# Binder variants against a Pseudomonas integrating conjugative element protein

The target is a TIGR03757 family integrating conjugative element protein from Pseudomonas.

Target sequence: MFNPLPPSWRAVPLLVVALATGTAHAETWAITDSAHPLTSVPADVRVIKLDDQQRIEEQLSRELPPNPHQAALAARRLMSTPAGAALMQQLATAQQGNADAWSVGVSKVPAVVVDRRYVVYGQPDVATAMQTINRARGQ

Starting minibinder sequence: SLEIASRALDALAPTPKEARDRRLYGRYRRAVLERVDRDVGVLDLRNPRQREGFPEIDREARAALAA

Predicted structure:
Amino acid sequence: MFNPLPPSWRAVPLLVVALATGTAHAETWAITDSAHPLTSVPADVRVIKLDDQQRIEEQLSRELPPNPHQAALAARRLMSTPAGAALMQQLATAQQGNADAWSVGVSKVPAVVVDRRYVVYGQPDVATAMQTINRARGQ
Amino acid sequence: SLEIASRALDALAPTPKEARDRRLYGRYRRAVLERVDRDVGVLDLRNPRQREGFPEIDREARAALAA
């Protein structure tokens, strides 16, 4: 019986940049990690934490036996539970975030990116970074 | 440890490419976190002169896609 993995990391080719057409609302991403807390984050901003993938993998590791073969079997059984499925979905979301940040060319954190194009680095106050970008664009 | 989870996730990946991509994202994260941020103005990521990459990581990803 084939049981496919969640498709989220399969849908993220490393070299394919799929820039969605902008909506009427500016699309804003705030990219950071646990060591660089953000402030003044508007509700409609997508927050990407680059260390979420590692954090989730560490959580999973604590629930697995040390033998690699038994760990793989245990992970498969965990996937059949609601909690395990939710954890795997969170991992897939974290991996997508890292891929998206890489695909638009973010190379430093904290970063605020508007419309997958304009970036301000080093400003953890997200509202301020957005204002800086808007001002530079003549808004 | 993280090694146990990583090997379990590799065994569950549908293809070797998916396992490699997951590890490449980890390298990208570490490289980003090692950079000193000296830029304070607005940059345009569509301008190649204003976009920094990670040449070794980017090259490896391009080689994998070309296969």

All structures and effects on binding are computed from a model's assessment of the interface, not measured.

## The helical contacts

Trial 1 changes L to Q at position 2, in the binder's first helix, where the leucine lies against target Q54, E57 and E58. Predicted binding is about the same, so the starting design remains the parent, the best design so far. Glutamine still reaches Q54 and E58, suggesting that this polar patch does not need a hydrophobic partner.

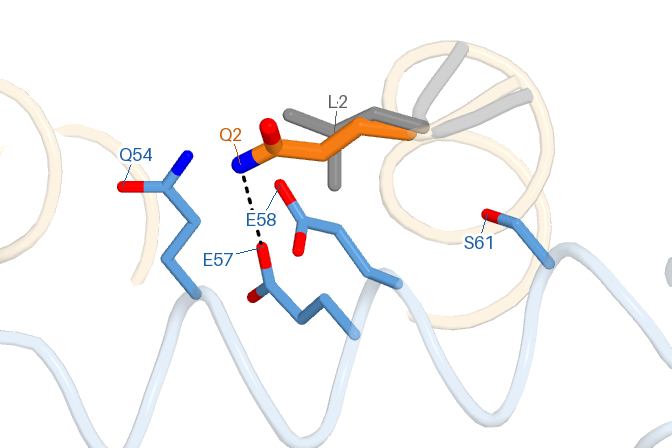
L to Q at position 2, with the old side chain in gray, the new one in orange, and target Q54, E57, E58 and S61 in blue. Here and below, any dashes link polar atoms that lie close in one sampled model; only those that persist from model to model count as bonds in the text.

Trial 2 changes I to M at position 4, which touches target L64 and P66. The variant is predicted to bind much like the parent and is set aside. Methionine retains only P66, so the L64 contact appears dispensable.

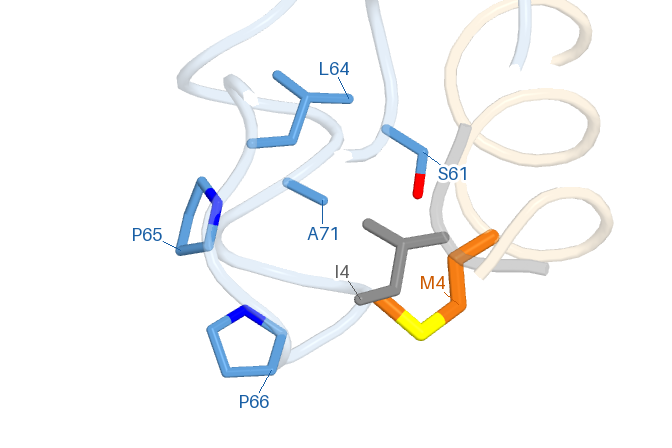
I to M at position 4, near target L64, P65 and P66.

Trial 3 changes Y to F at position 25, in the second helix, where the ring meets target Q95, A99 and W102. Predicted binding holds level, and tyrosine stays. Phenylalanine loses Q95 but keeps A99 and W102, so the ring probably matters more than its hydroxyl.

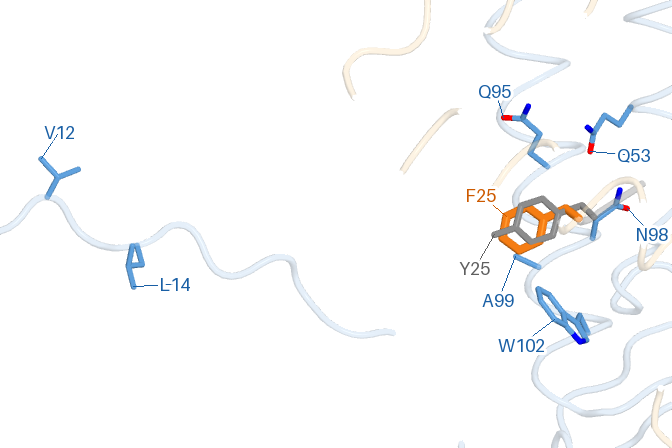
Y to F at position 25, with target Q95, N98, A99 and W102.

Trial 4 changes R to S at position 22. The arginine rests against target Q95 and has a backbone hydrogen bond with Q53. No real shift in binding is predicted, and the parent stands. Serine hydrogen bonds to both glutamines, which may compensate for its smaller surface.

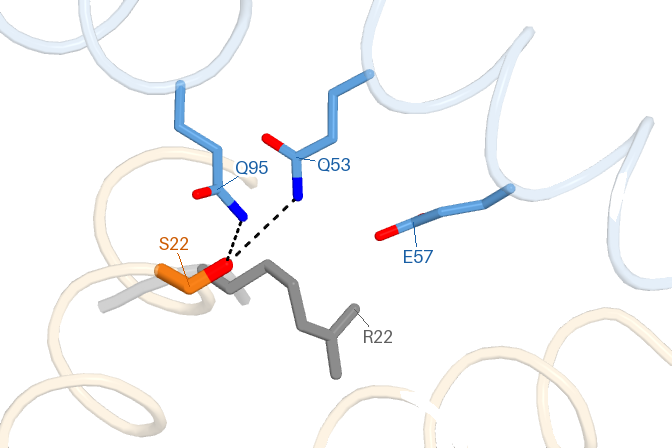
R to S at position 22, with target Q53, E57 and Q95.

Trial 5 changes A to Y at position 61, where the third helix touches target W102. The change is predicted to be neutral and is not kept. Tyrosine also touches W102, but its added bulk brings no apparent advantage.

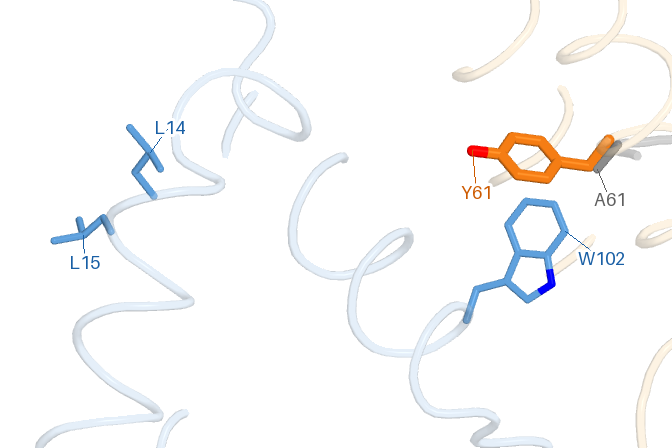
A to Y at position 61, with target L14, L15 and W102.

Trial 6 changes A to L at position 13, a loop residue with no consistent target contact. Predicted binding is essentially unchanged, so alanine remains. Leucine finds no lasting partner either, which may explain the indifference.

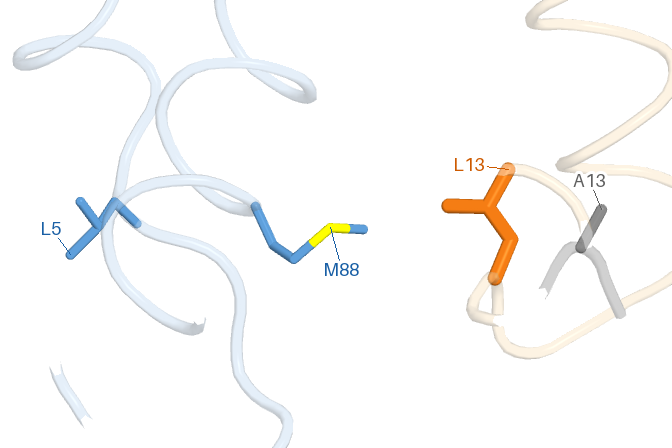
A to L at position 13, with target L5 and M88.

Trial 7 changes L to W at position 12, a first-helix residue lying on target A75 and R76. The variant is expected to bind about as well as the parent and is dropped. Tryptophan reaches target R76, M79 and M88, but binder L2, I4 and A5 each lose a contact, possibly cancelling any gain.

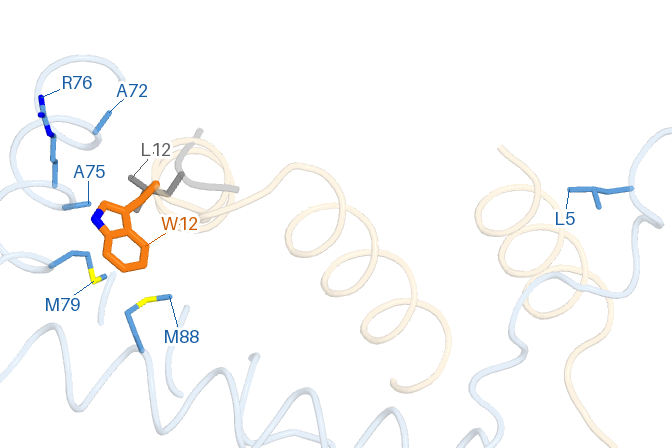
L to W at position 12, among target A75, R76, M79 and M88.

Trial 8 changes L to F at position 2, again beside target Q54, E57 and E58. Predicted binding is comparable, and leucine stays. The ring touches only E58. With leucine, glutamine and phenylalanine faring alike, this position seems permissive.

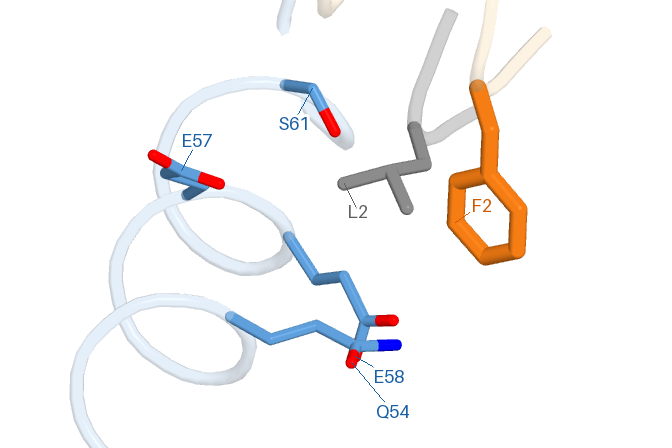
L to F at position 2, with target Q54, E57 and E58.

## The strand pairing and other contacts

Trial 9 changes G to E at position 41, in the binder's strand, where glycine only grazes target V119 and V120. The variant is predicted to bind more tightly and becomes the parent. Glutamate forms a salt bridge with target K108, and its backbone hydrogen bonds to that of target Y121. The matched charge and longer strand pairing probably outweigh the contacts lost by binder R35 and V42.

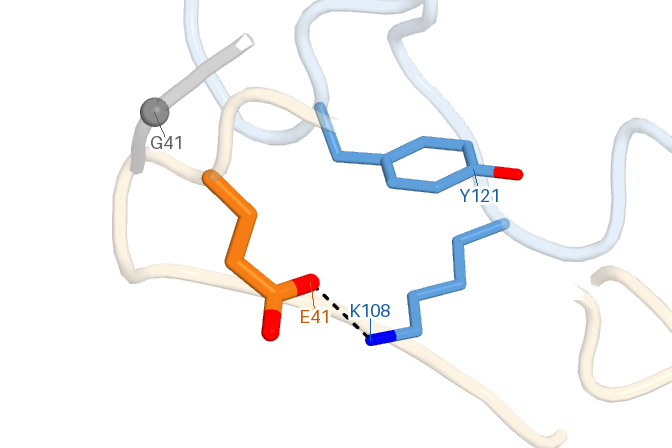
G to E at position 41, with target K108 and Y121.

Trial 10 changes L to P at position 43. The leucine lies against target V119 and Y121 and pairs with V119 through the backbone. The change is predicted to impair binding severely and is rejected. The model cannot place this binder reliably, so there are no new contacts to read. Proline lacks an amide hydrogen and restricts the backbone, so it likely breaks the pairing.

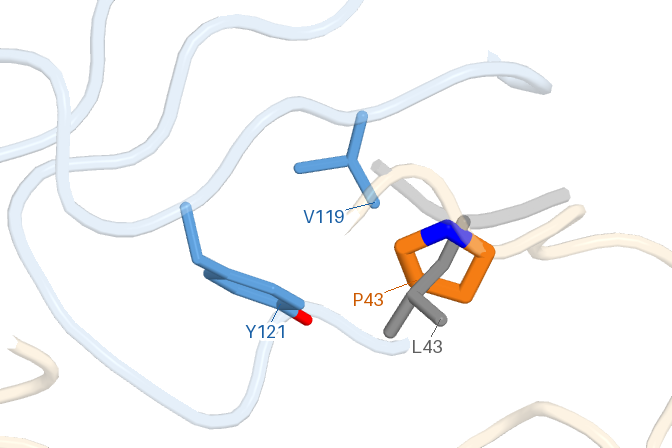
L to P at position 43, with target V119 and Y121.

Trial 11 repeats I to M at position 4 on the parent carrying E41, where isoleucine still touches target L64 and P66. Predicted binding stays level, and isoleucine is retained. Methionine now meets target P68 instead, suggesting that the exact contact along this loop matters little.

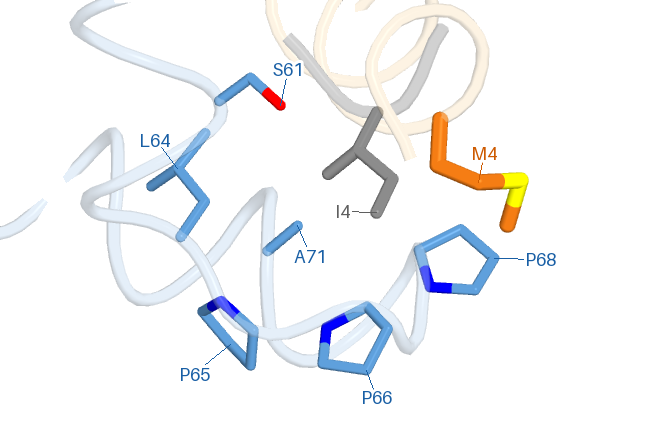
I to M at position 4, with target L64, P66 and P68.

Trial 12 changes L to R at position 43, the strand residue against target V119 and Y121. The variant is predicted to bind similarly and is not adopted. Arginine preserves both contacts and the backbone hydrogen bond, although its charge sits near the likewise positive target K108. Set beside the proline result, this suggests that the backbone matters more here than the side chain.

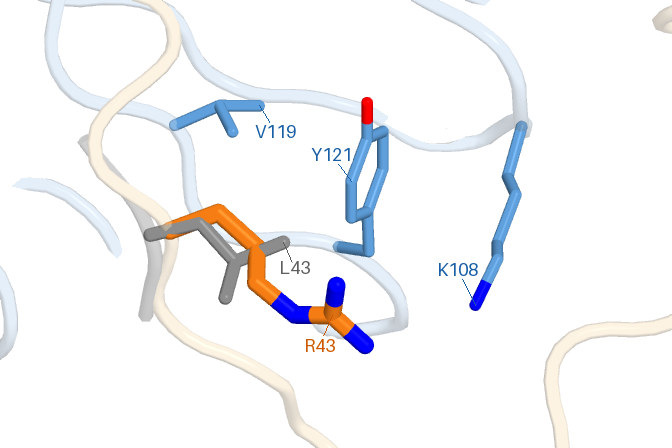
L to R at position 43, with target K108, V119 and Y121.

Trial 13 changes D to A at position 37, in the loop before the strand, where the parent's aspartate forms a salt bridge with target K108. This is predicted to improve binding and is carried forward. Alanine touches target K108 and Y121, and the backbones of binder A37 and R35 both gain hydrogen bonds to the backbone of target V109. Binder L33 also reaches target L50 and D51. With binder E41 already paired to the lysine, a second acid may be unnecessary, and removing it seems to let the loop settle against the target.

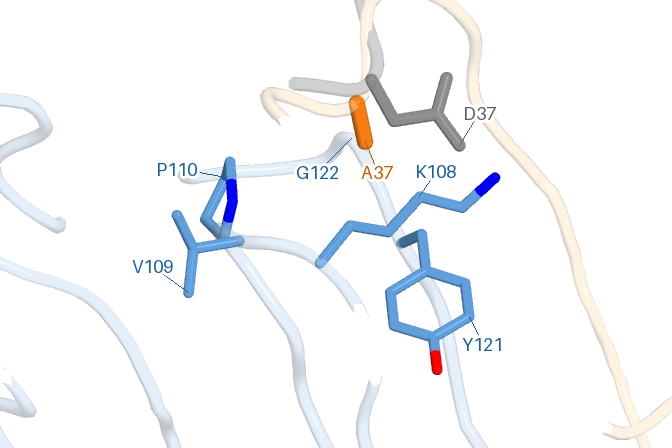
D to A at position 37, with target K108, V109 and Y121.

## Around target W102 and the adjoining loop

Trial 14 changes A to I at position 61, where alanine contacts target W102. The variant is predicted to bind far more tightly and takes over as parent. Isoleucine stays on the tryptophan, and binder R62 and L65 now join it while L24 and I57 lose contact. A branched aliphatic side chain may seat the third helix better on the indole ring. Size alone is an unlikely explanation, since tyrosine made no difference, albeit on an earlier parent.

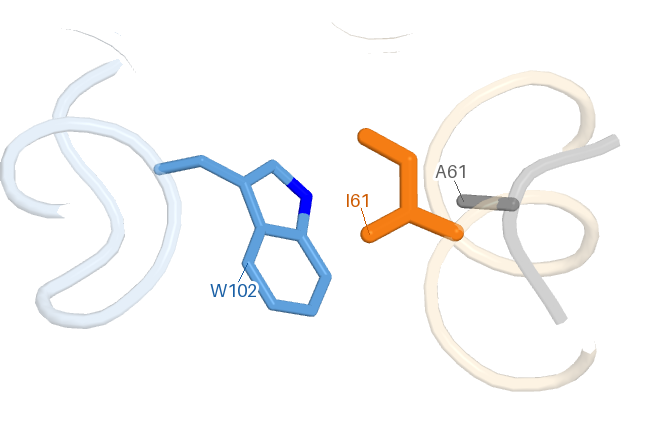
A to I at position 61, beside target W102.

Trial 15 changes Y to R at position 25, whose ring lies against target A99 and W102. The variant is predicted to bind more weakly, so tyrosine stays. Arginine keeps A99 but loses W102. Since phenylalanine held both and was tolerated, an aromatic ring against the tryptophan is probably what this position contributes.

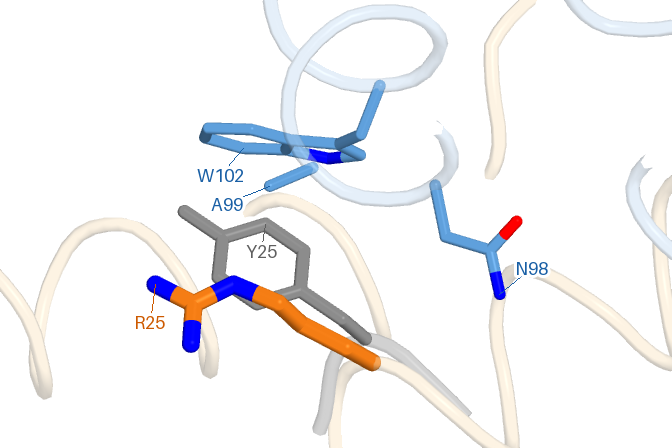
Y to R at position 25, with target N98, A99 and W102.

Trial 16 changes A to Q at position 37, which touches target K108 and Y121 and pairs with the V109 backbone. Predicted binding is much the same, and alanine remains. Glutamine keeps these interactions, adds a hydrogen bond to K108 and reaches target G122. Both uncharged residues support the backbone pairing, so the earlier gain more likely comes from removing aspartate than from alanine's small size.

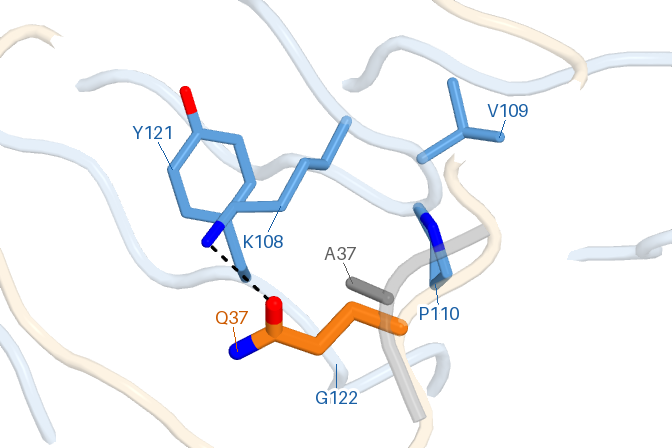
A to Q at position 37, with target K108, V109, Y121 and G122.

Trial 17 changes V to Y at position 36, a loop residue next to target H36. The effect on predicted binding is negligible, leaving the parent in place. Tyrosine keeps H36 and adds target P110, but that extra surface appears to count for little.

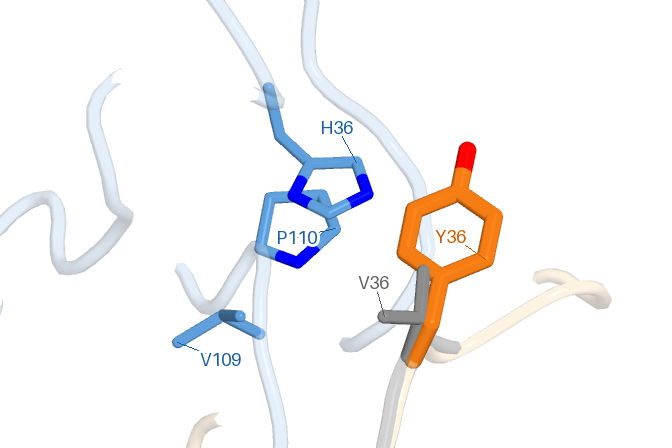
V to Y at position 36, with target H36, V109 and P110.

Trial 18 changes I to R at position 61, where isoleucine sits on target W102. This is predicted to impair binding, and isoleucine is kept. Arginine still touches W102 and hydrogen bonds to target S103 and the A99 backbone. However, binder L24 and I57 return to the tryptophan as R62 leaves it. The new polar bonds apparently do not replace the hydrophobic fit of isoleucine.

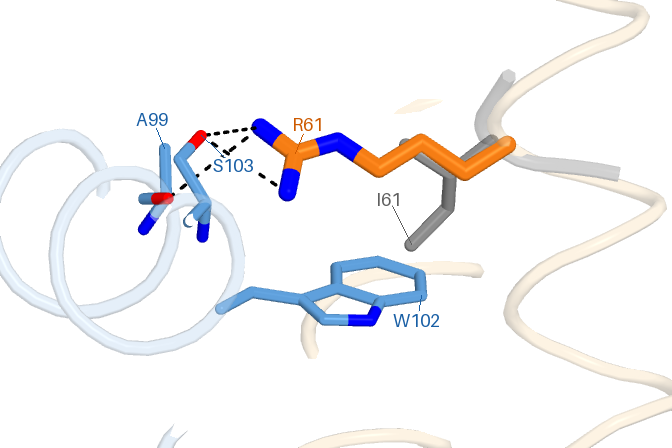
I to R at position 61, with target A99, W102 and S103.

Trial 19 changes R to A at position 29, in the second helix, where the parent's arginine touches target L50 and N98. The variant is predicted to bind more tightly and is adopted. Alanine keeps both contacts, while binder Y25 gains target N98, and binder R22 and E52 gain backbone hydrogen bonds with target Q53 and S107, respectively. Removing a long, charged side chain that had no salt bridge to the target may let the helix fit more closely.

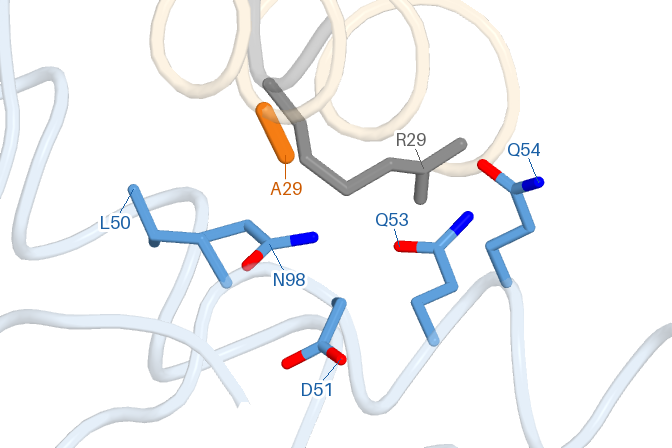
R to A at position 29, with target L50, Q53 and N98.

## The whole interface

The best design overall comes from trial 19 and combines G to E at position 41, D to A at position 37, A to I at position 61 and R to A at position 29. It is predicted to bind far more tightly than the start, with a confidently modelled interface.

Final sequence: SLEIASRALDALAPTPKEARDRRLYGRYARAVLERVARDVEVLDLRNPRQREGFPEIDREIRAALAA

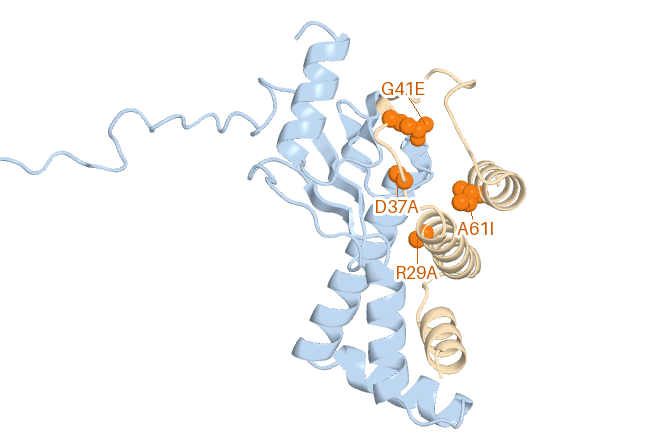
The final complex, with the target in pale blue, the binder in pale orange and the side chains that differ from the start as orange spheres.

The predictions favor hydrophobic contact around target W102, with isoleucine at binder position 61 and an aromatic ring at 25. Arginine is disfavored at both, and alanine is preferred to it at 29.

They also favor backbone pairing with target V109 and the strand from R117 to Y121. In the binder, this calls for an uncharged residue at 37, glutamate at 41 facing target K108, and a residue at 43 that can hydrogen bond through its backbone. Leucine or arginine serves there, while proline should be avoided.

The binder's first helix adds contact through L9 and L12, but the substitutions tried at positions 2, 4 and 12, like those at loop positions 13 and 36, leave predicted binding about the same. Adding bulk at these sites brings no predicted advantage.